Designing a minibinder against a Tsukamurella HEAT repeat protein

The surface this binder covers is a mostly helical face of a HEAT repeat domain-containing protein from Tsukamurella. Leucines, isoleucines, alanines and a tryptophan form a nonpolar patch, bordered by polar and charged side chains.

Target sequence: MNQFPNVPDWHTHEYAIWALGEEARQTLTTAPSLRGDLEIYHRIAQLTANRAAGRGRQSWVMLFGYVACAPFAPAIAELLDDADVAGHAIRALTGTRVPDHVDRVRPLLDDDAAWIRRAARRYLGRYESATG

The binder has 64 residues and lays two helices against this face.

Starting binder sequence: MSKEELKKRLQKAKSKLEELKKKYKKKSDDSDDDSDSEKGFKELPSIIDEIIEIYTKLIEKLEK

The predicted pose of the binder on its target:
């Protein structure tokens, strides 16, 4: 995963929000049965949809990258238009194993950021079989 | 890490979130630092509340 910029390059709140998502990730790693829990993830989806949280949402978006989170793939796909989290959204979608969003990911093959283009190629290489 | 240790870390983080909300709400009322963050400053307390609710649910589910 790409390293974050220095703290001076982010608003303080974005870094704090990001760090709290990393704490949540560690919790979900220790208690993997909670991955995709509807009560928890409904609220995570609300947070990731809130653009005011900026790049702090990046760690939270990664929490969806599991098969158990497949019901949230449409919410993750909506983030593909948000430059603060688009690459993280592709990575999360890939982890859900939901193949339904190839058309929404394909434009990111032309993104300015090399790591986002790489993430798009990974998703499409995994799931592009049906619509090619 | 044990579930008890995780719960303690989550509770500590919730406490810090309450302090952050208080500090940010005060700074937002001043609003003299940064014009490009005005939208985010106004919504930050509610963002913190959303995170507190997530952490509360995580703690509840770890107890089961």
């Amino acid at each position: 995963m790409n390293q974050f910029p220095n703290v001076p390059d982010w608003h303080t709140h974005e870094y704090a929000i990001w760090a709290l998502g990393e704490e949540a990730r560690q919790t979900l790693t220790t208690a993997p049965s909670l991955r995709g829990d509807l009560e928890i993830y409904h609220r995570i989806a609300q947070l990731t949809a809130n653009r005011a949280a900026g790049r702090g949402r990046q760690s939270w978006v990664m929490l969806f990258g599991y098969v158990a989170c497949a019901p949230f793939a449409p919410a993750i796909a909506e983030l593909l238009d948000d430059a603060d989290v688009a690459g993280h959204a592709i990575r999360a979608l890939t982890g859900t194993r939901v193949p339904d969003h190839v058309d929404r990911v394909r434009p990111l093959l032309d993104d300015d950021a090399a790591w986002i283009r790489r993430a798009a190629r990974r998703y499409l290489g995994r799931y592009e079989s049906a619509t090619g | 890490m044990s579930k008890e240790e995780l719960k303690k870390r989550l509770q500590k983080a919730k406490s810090k979130l309450e302090e952050l909300k208080k500090k940010y709400k005060k700074k937002s009322d001043d609003s003299d630092d940064d014009s490009d963050s005005e939208k985010g400053f106004k919504e930050l307390p509610s963002i913190i509340d959303e995170i507190i609710e997530i952490y509360t649910k995580l703690i509840e589910k770890l107890e089961k």

Each step makes one or more mutations in the running best, which begins as the starting binder. All structures and changes in binding described here are computed, not measured.

Step 1. With Pro45Ala, predicted binding is improved. Neither residue makes steady contact with the target, but binder Asp36 now meets target Asn6, and binder Phe41 meets target Val7. Proline disrupts helical hydrogen bonding, so alanine may let the second helix settle more comfortably. The mutation is carried forward.

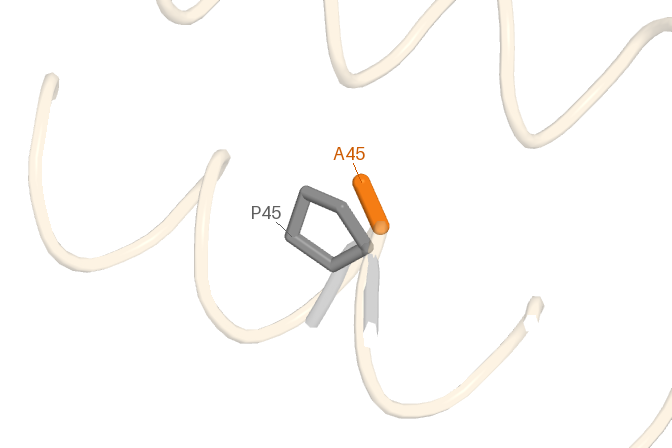
Pro45Ala has no target residue near enough to draw; close-ups show the old side chain in gray, the new in orange and target residues in blue. Only one of the repeated predictions is pictured each time, with dashes for its possible hydrogen bonds; the text counts only contacts that most of the models share.

Step 2. Leu10Gln, Gly40Leu, Phe41Ile and Leu58Tyr send computed binding sharply down. The variant cannot be placed reliably on the target, so its contacts are unknown. Binder Leu58 rests against target Thr27 and Ile40, where tyrosine may be too bulky, but any of the mutations could contribute.

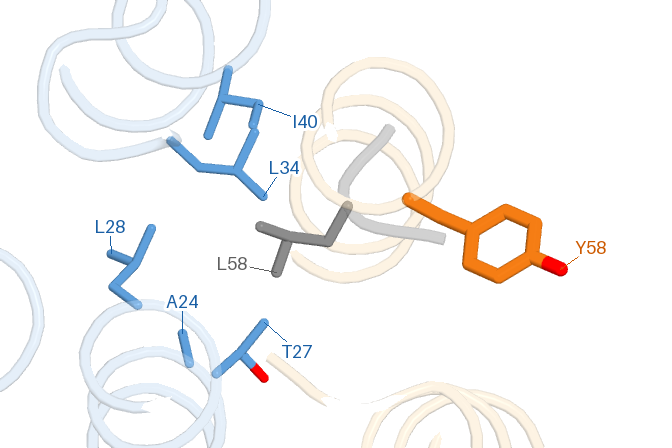
Leu58Tyr, laid onto the earlier pose, with target Ala24, Thr27, Leu28, Leu34 and Ile40.

Step 3. The combination of Leu6Asn, Asp36Glu, Phe41Leu and Ile54Thr comes out far behind in the prediction. Binder Ile54 nestles among target Arg43, Ile44, Leu47 and Trp60, whereas threonine keeps only Trp60. A smaller, polar side chain on this largely nonpolar patch is a likely cost, despite a new hydrogen bond from binder Asn6 to target Thr30.

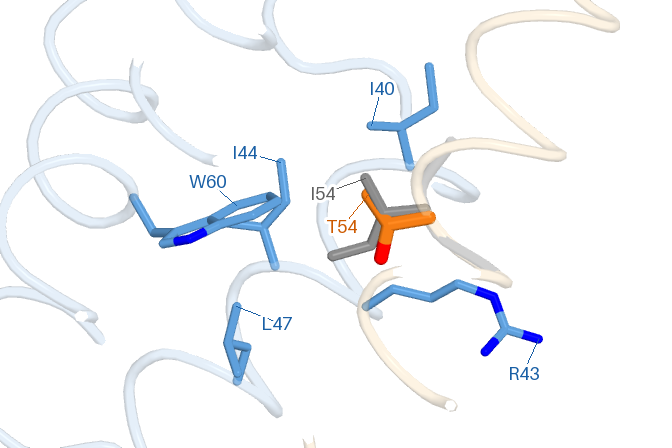
Ile54Thr with target Ile40, Arg43, Ile44, Leu47 and Trp60.

Step 4. After Asp36Glu, Glu43Leu, Ile47Arg and Glu50Tyr, predicted binding is greatly reduced. Binder Ile47 covers target Ile17, Ala52 and Ala53; arginine keeps only Ala52 of these and reaches to Trp10. Binder Tyr50 trades a hydrogen bond with target Asn50 for contact with Leu47. Both the charge at a nonpolar site and the lost bond may matter.

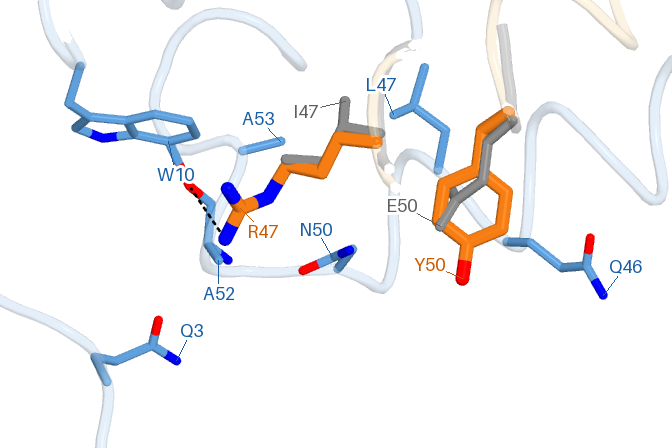
Ile47Arg and Glu50Tyr with target Trp10, Leu47, Asn50, Ala52 and Ala53.

Step 5. Leu6Thr, Arg9Tyr, Phe41Ile and Glu43Ser reduce predicted binding. On the binder's first helix, Arg9 forms a salt bridge with target Glu23 and a hydrogen bond with Gln26, and uncharged tyrosine keeps neither. Binder Ile41 also lets go of target Val7, so the setback may be a sum of losses around the rim.

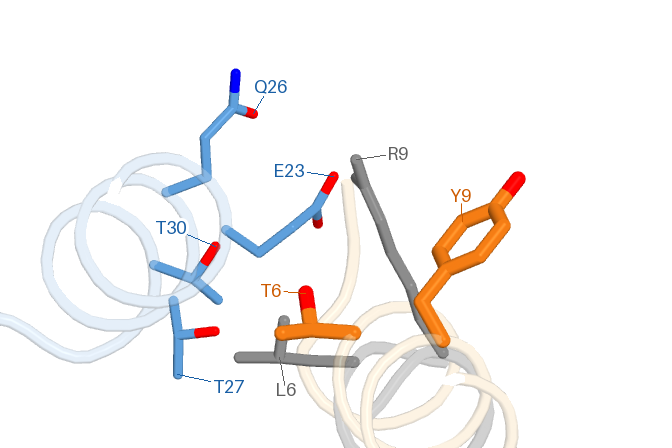
Leu6Thr and Arg9Tyr with target Glu23, Gln26, Thr27 and Thr30.

Step 6. With Asp36Arg, Leu44Ser, Tyr55Val and Lys57Glu, computed binding goes down. Binder Tyr55 lies against target Leu20 and hydrogen bonds to its backbone, while the short valine does neither. Lys57Glu turns a salt bridge with target Glu39 into a close pairing of negative charges. Either change could plausibly hurt.

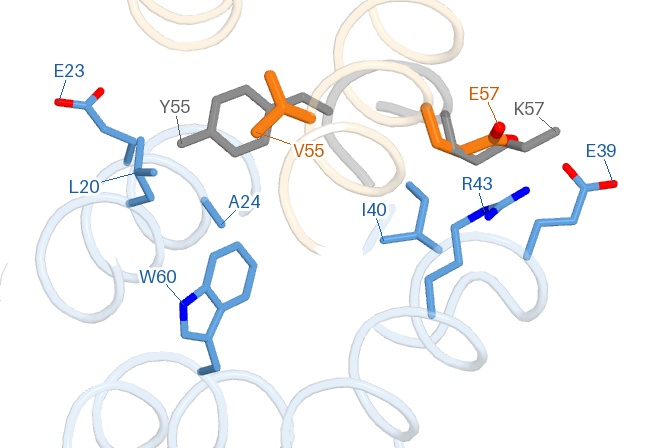
Lys57Glu and Tyr55Val with target Leu20, Glu23, Glu39, Ile40 and Arg43.

Step 7. Leu6Val alone leaves predicted binding essentially unchanged. Valine touches target Thr27 and Thr30 just as leucine does, which suggests that this edge position does not need the longer side chain. The mutation is not kept.

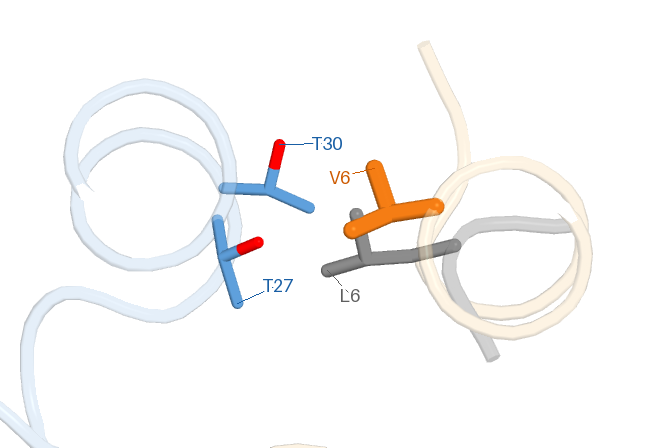
Leu6Val beside target Thr27 and Thr30.

Step 8. A variant carrying Arg9Gln, Glu43Lys, Ile51Val and Leu62Ala comes out behind in the prediction. Binder Val51 retains isoleucine's contacts with target Leu20, Leu47 and Trp60. The clearer loss is at binder position 9, where neutral glutamine gives up the salt bridge to target Glu23 and only grazes Gln26. As in step 5, the arginine looks useful, though it is not changed alone.

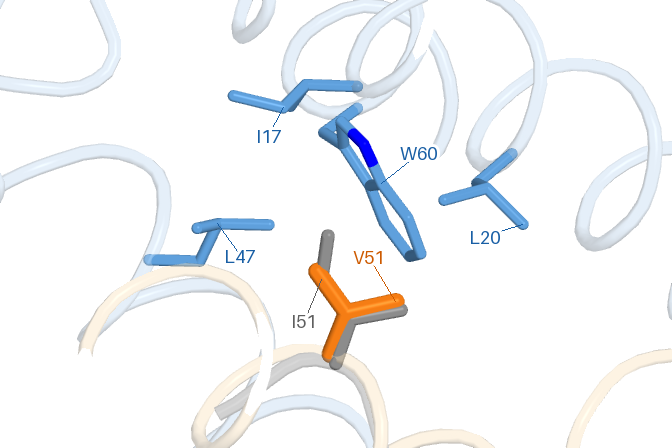
Ile51Val among target Ile17, Leu20, Leu47 and Trp60.

Step 9. Ala13Phe makes no appreciable difference to computed binding. Alanine at this position on the binder's first helix has no steady partner, while phenylalanine reaches target Glu23. A nonpolar ring probably gains little from leaning on a charged residue, and alanine stays.

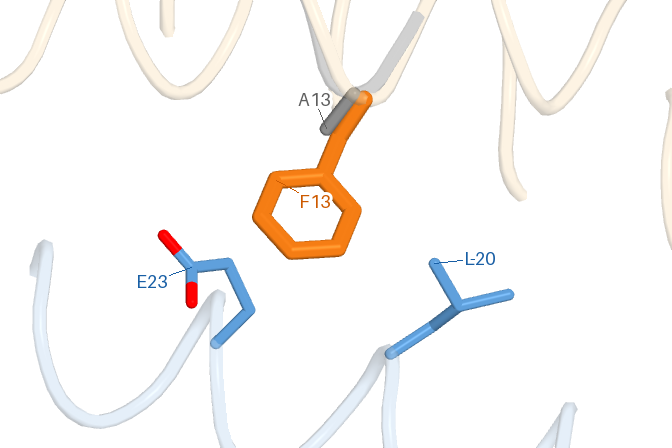
Ala13Phe near target Leu20 and Glu23.

Step 10. With Phe41Leu, Glu43Ala, Ile51Gln and Leu62Ser, predicted binding is reduced. Binder Gln51 touches target Ile17 and Trp60 but loses isoleucine's contacts with Leu20 and Leu47. Burying an amide without hydrogen bond partners is generally costly, which may account for part of the decline.

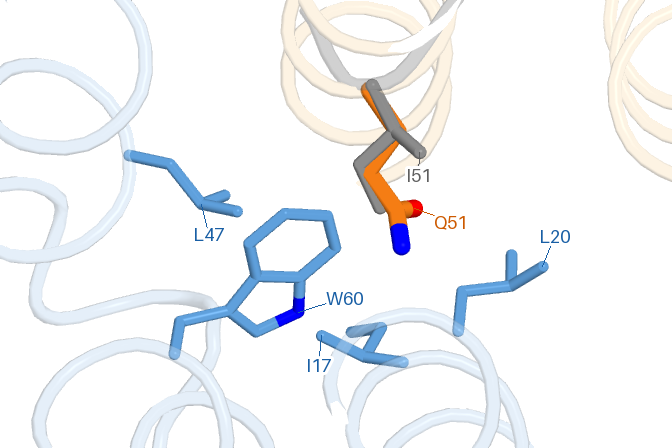
Ile51Gln among target Ile17, Leu20, Leu47 and Trp60.

Step 11. Met1Gln, Leu6Lys, Tyr24Trp and Phe41Ile bring computed binding down. Binder Lys6 adds a hydrogen bond to target Gln26. However, binder Trp24 sits against target His13 without tyrosine's hydrogen bond, binder Ile41 loses target Val7, and the salt bridge from binder Lys57 to target Glu39 disappears. These scattered losses seem to outweigh the gain.

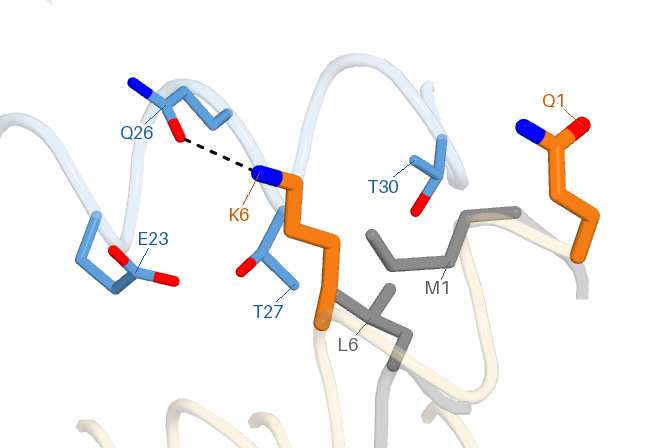
Leu6Lys and Met1Gln with target Glu23, Gln26, Thr27 and Thr30.

Step 12. On its own, Leu58Arg comes out far behind in the prediction. Leucine's contacts with target Thr27 and Ile40 vanish, and the binder adopts a different pose, with arginine against target Leu34 and forming salt bridges to Asp37 and Glu39. The charge appears ill suited to leucine's nonpolar seat, and the new salt bridges do not compensate.

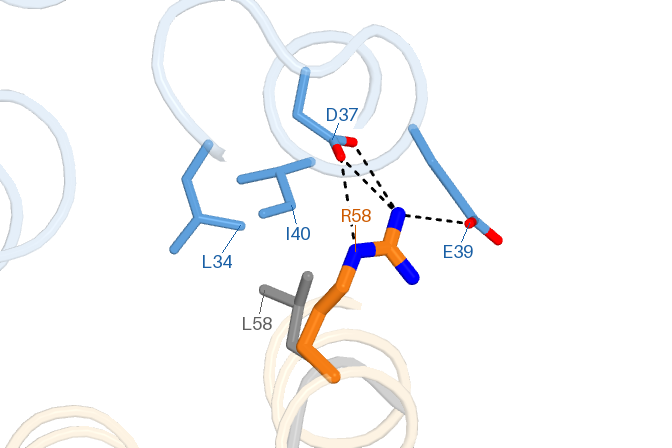
Leu58Arg, with the old binder laid onto the new pose, beside target Leu34, Asp37, Glu39 and Ile40.

Step 13. After Leu6Met, Tyr24Glu, Leu44Ser and Glu53Arg, computed binding goes down. Target His13 loses its hydrogen bond and packing with binder Tyr24, and the small Ser44 only brushes it, where leucine covers both it and target Trp10. Binder Arg53 also brings positive charge close to target Arg43. Lost packing and repulsion may both contribute.

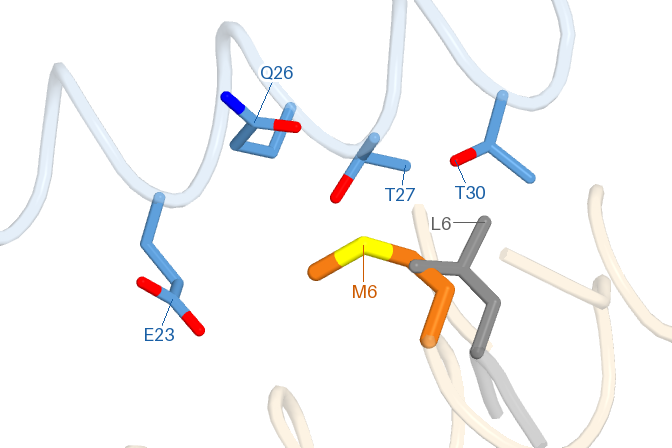
Leu6Met with target Glu23, Gln26, Thr27 and Thr30.

Step 14. With Ile54Val alone, predicted binding is about the same. Valine loses target Leu47 but holds on to Arg43, Ile44 and Trp60. The similarly sized threonine in step 3 keeps much less, hinting that nonpolar character matters more here than length. The running best retains isoleucine.

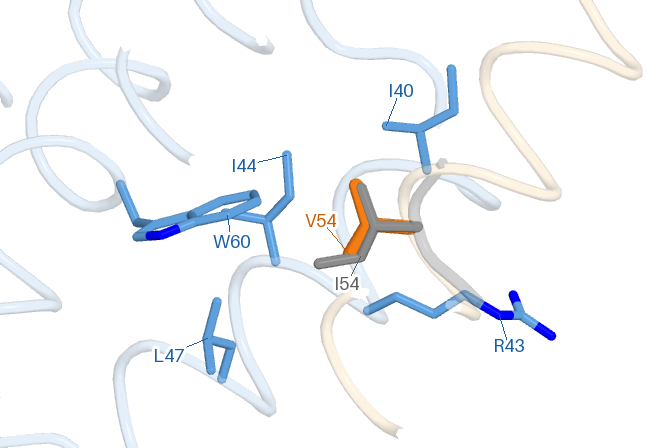
Ile54Val with target Ile40, Arg43, Ile44, Leu47 and Trp60.

Step 15. Together, Leu6Ala, Glu50Gln, Glu53Asn and Lys61Arg come out ahead in the prediction. Binder Gln50 keeps the hydrogen bond to target Asn50, rests on Leu47 and adds a bond to the backbone of Gln46, plausibly because an amide can donate hydrogen bonds where glutamate cannot. Binder Arg61 preserves lysine's salt bridges to target Asp37 and Glu39, while binder Ala6 and Asn53 hardly reach the target. Binder Met1 gains a backbone hydrogen bond to target Thr30, and binder Lys3 meets target Ala31. No single mutation can take the credit, and all four are carried forward.

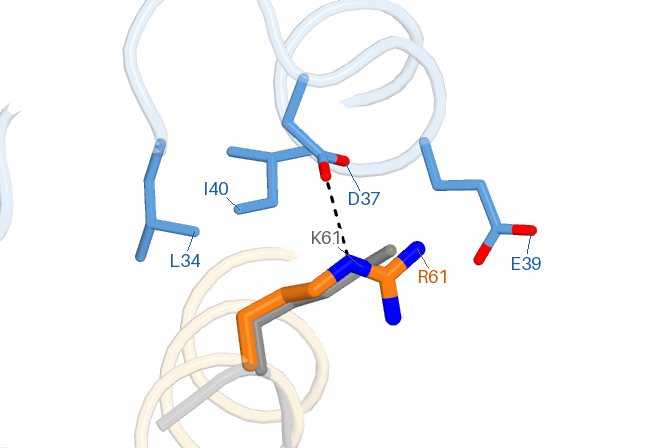
Lys61Arg with target Leu34, Asp37, Glu39 and Ile40.

Step 16. Ala13Phe, tried on the new running best, leaves computed binding about level. The ring now reaches target Leu20 and Glu23, but binder Arg9 and Tyr55 stop packing against that glutamate, and Arg9 loses its hydrogen bond to target Gln26. Gains and losses may cancel, and the mutation is set aside.

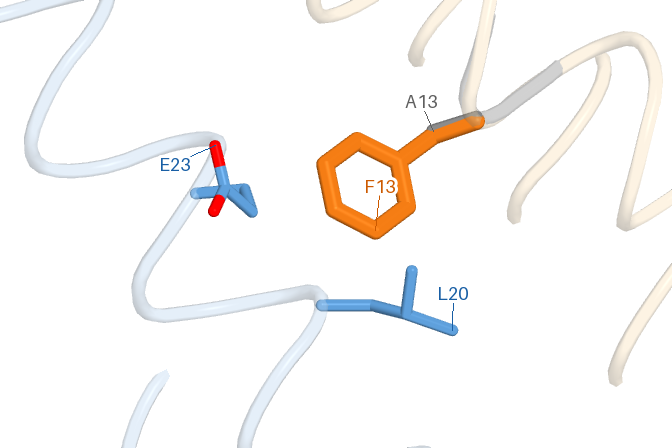
Ala13Phe beside target Leu20 and Glu23.

Step 17. With Tyr24Met, Glu43Met, Leu44Ile and Ile47Arg, predicted binding falls steeply. Binder Arg47 hydrogen bonds to the backbone of target Ala52 but loses Ile17, and the methionines give up the contacts with target His13 and Ala52. Both variants containing Ile47Arg fare very poorly, which casts suspicion on it without isolating it.

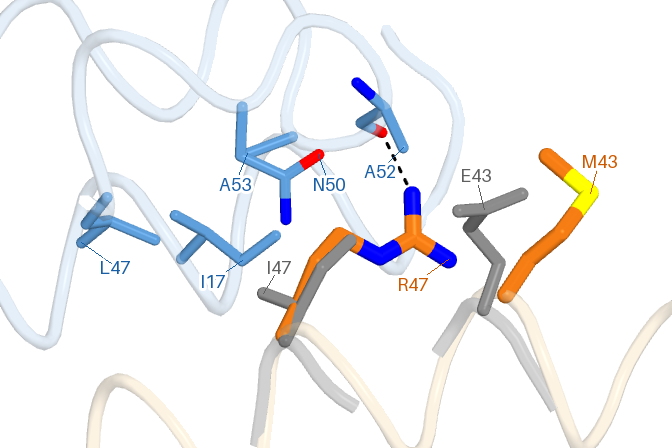
Ile47Arg and Glu43Met with target Ile17, Leu47, Asn50, Ala52 and Ala53.

Step 18. Leu17Trp, Tyr24Asn, Ile51Leu and Leu58Phe greatly reduce predicted binding. Binder Phe58 adds target Thr27 and Leu34 to leucine's contacts, yet binder Leu51 loses target Ile17 and Leu20. On the binder's first helix, Trp17 leaves target Leu20 and Asn24 leaves target His13. The larger rings may be propping the surfaces apart.

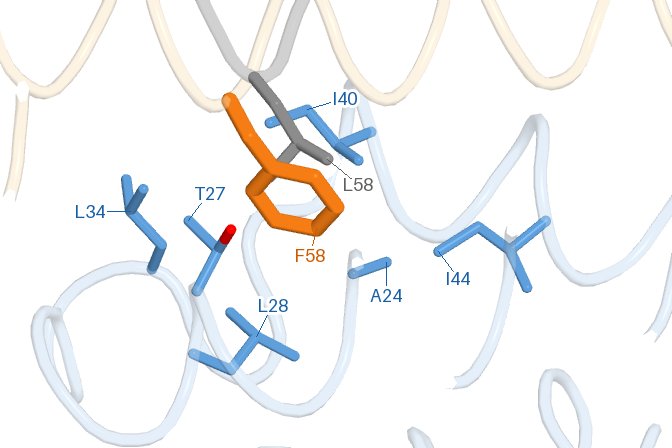
Leu58Phe with target Ala24, Thr27, Leu28, Leu34, Ile40 and Ile44.

Step 19. After Lys3Glu, Tyr24Arg, Ile51Tyr and Leu58Phe, computed binding goes far down. No trustworthy arrangement of the complex emerges, so contacts cannot explain the result. Crowding is one possibility, since aromatic rings replace both binder Ile51, against target Leu20 and Trp60, and binder Leu58, against target Ala24 and Ile40.

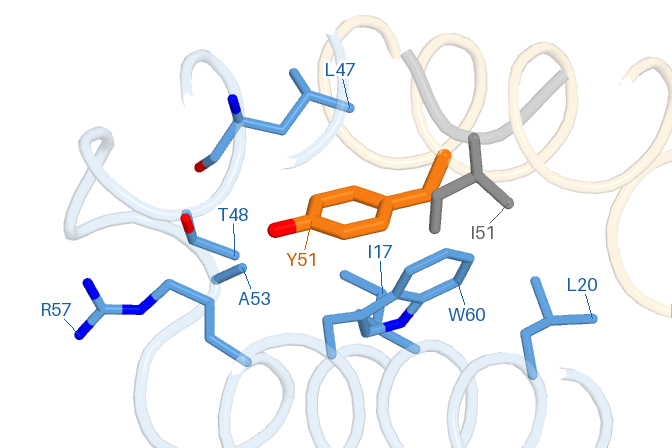
Ile51Tyr with target Ile17, Leu20, Leu47, Ala53 and Trp60.

The best design overall comes from step 15. It carries Leu6Ala, Pro45Ala, Glu50Gln, Glu53Asn and Lys61Arg, its interface is confidently modelled, and its predicted binding is greatly improved over the start.

Final binder sequence: MSKEEAKKRLQKAKSKLEELKKKYKKKSDDSDDDSDSEKGFKELASIIDQIINIYTKLIERLEK

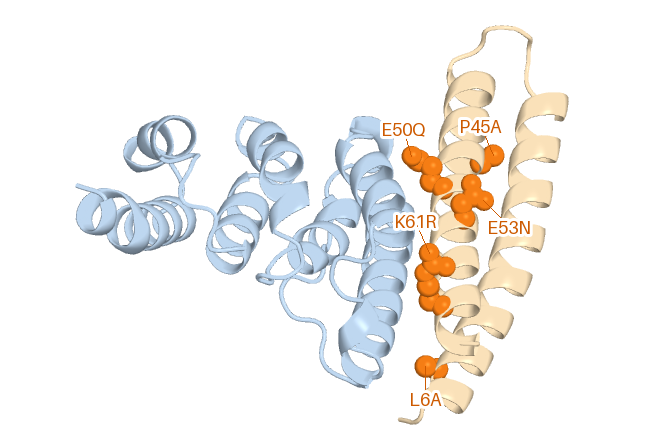
The final complex, with the target in pale blue, the binder in pale orange and side chains that differ from the start as orange spheres.

Against this target, the predictions favor an aliphatic stripe along the binder's second helix: Ile47, Ile51, Ile54 and Leu58, covering the target's patch around Ile17, Leu20, Ile40, Leu47 and Trp60. Valine is tolerated at binder position 54, and alanine is preferred to proline at 45. Variants with charged, polar or aromatic residues in the stripe all fall behind, though among these only Leu58Arg is tested alone.

Around the stripe, the favored designs match polar partners. Binder Arg9 pairs with target Glu23, while binder Lys57 and Arg61 face the target's acidic Asp37 and Glu39 region. Binder Tyr24, Gln50 and Tyr55 supply hydrogen bonds to target His13, Asn50 and the Leu20 backbone, respectively. Binder position 6 can be small, and a ring at 13 brings no clear gain. The predictions argue against placing like charges together, or giving up nonpolar packing to add a salt bridge.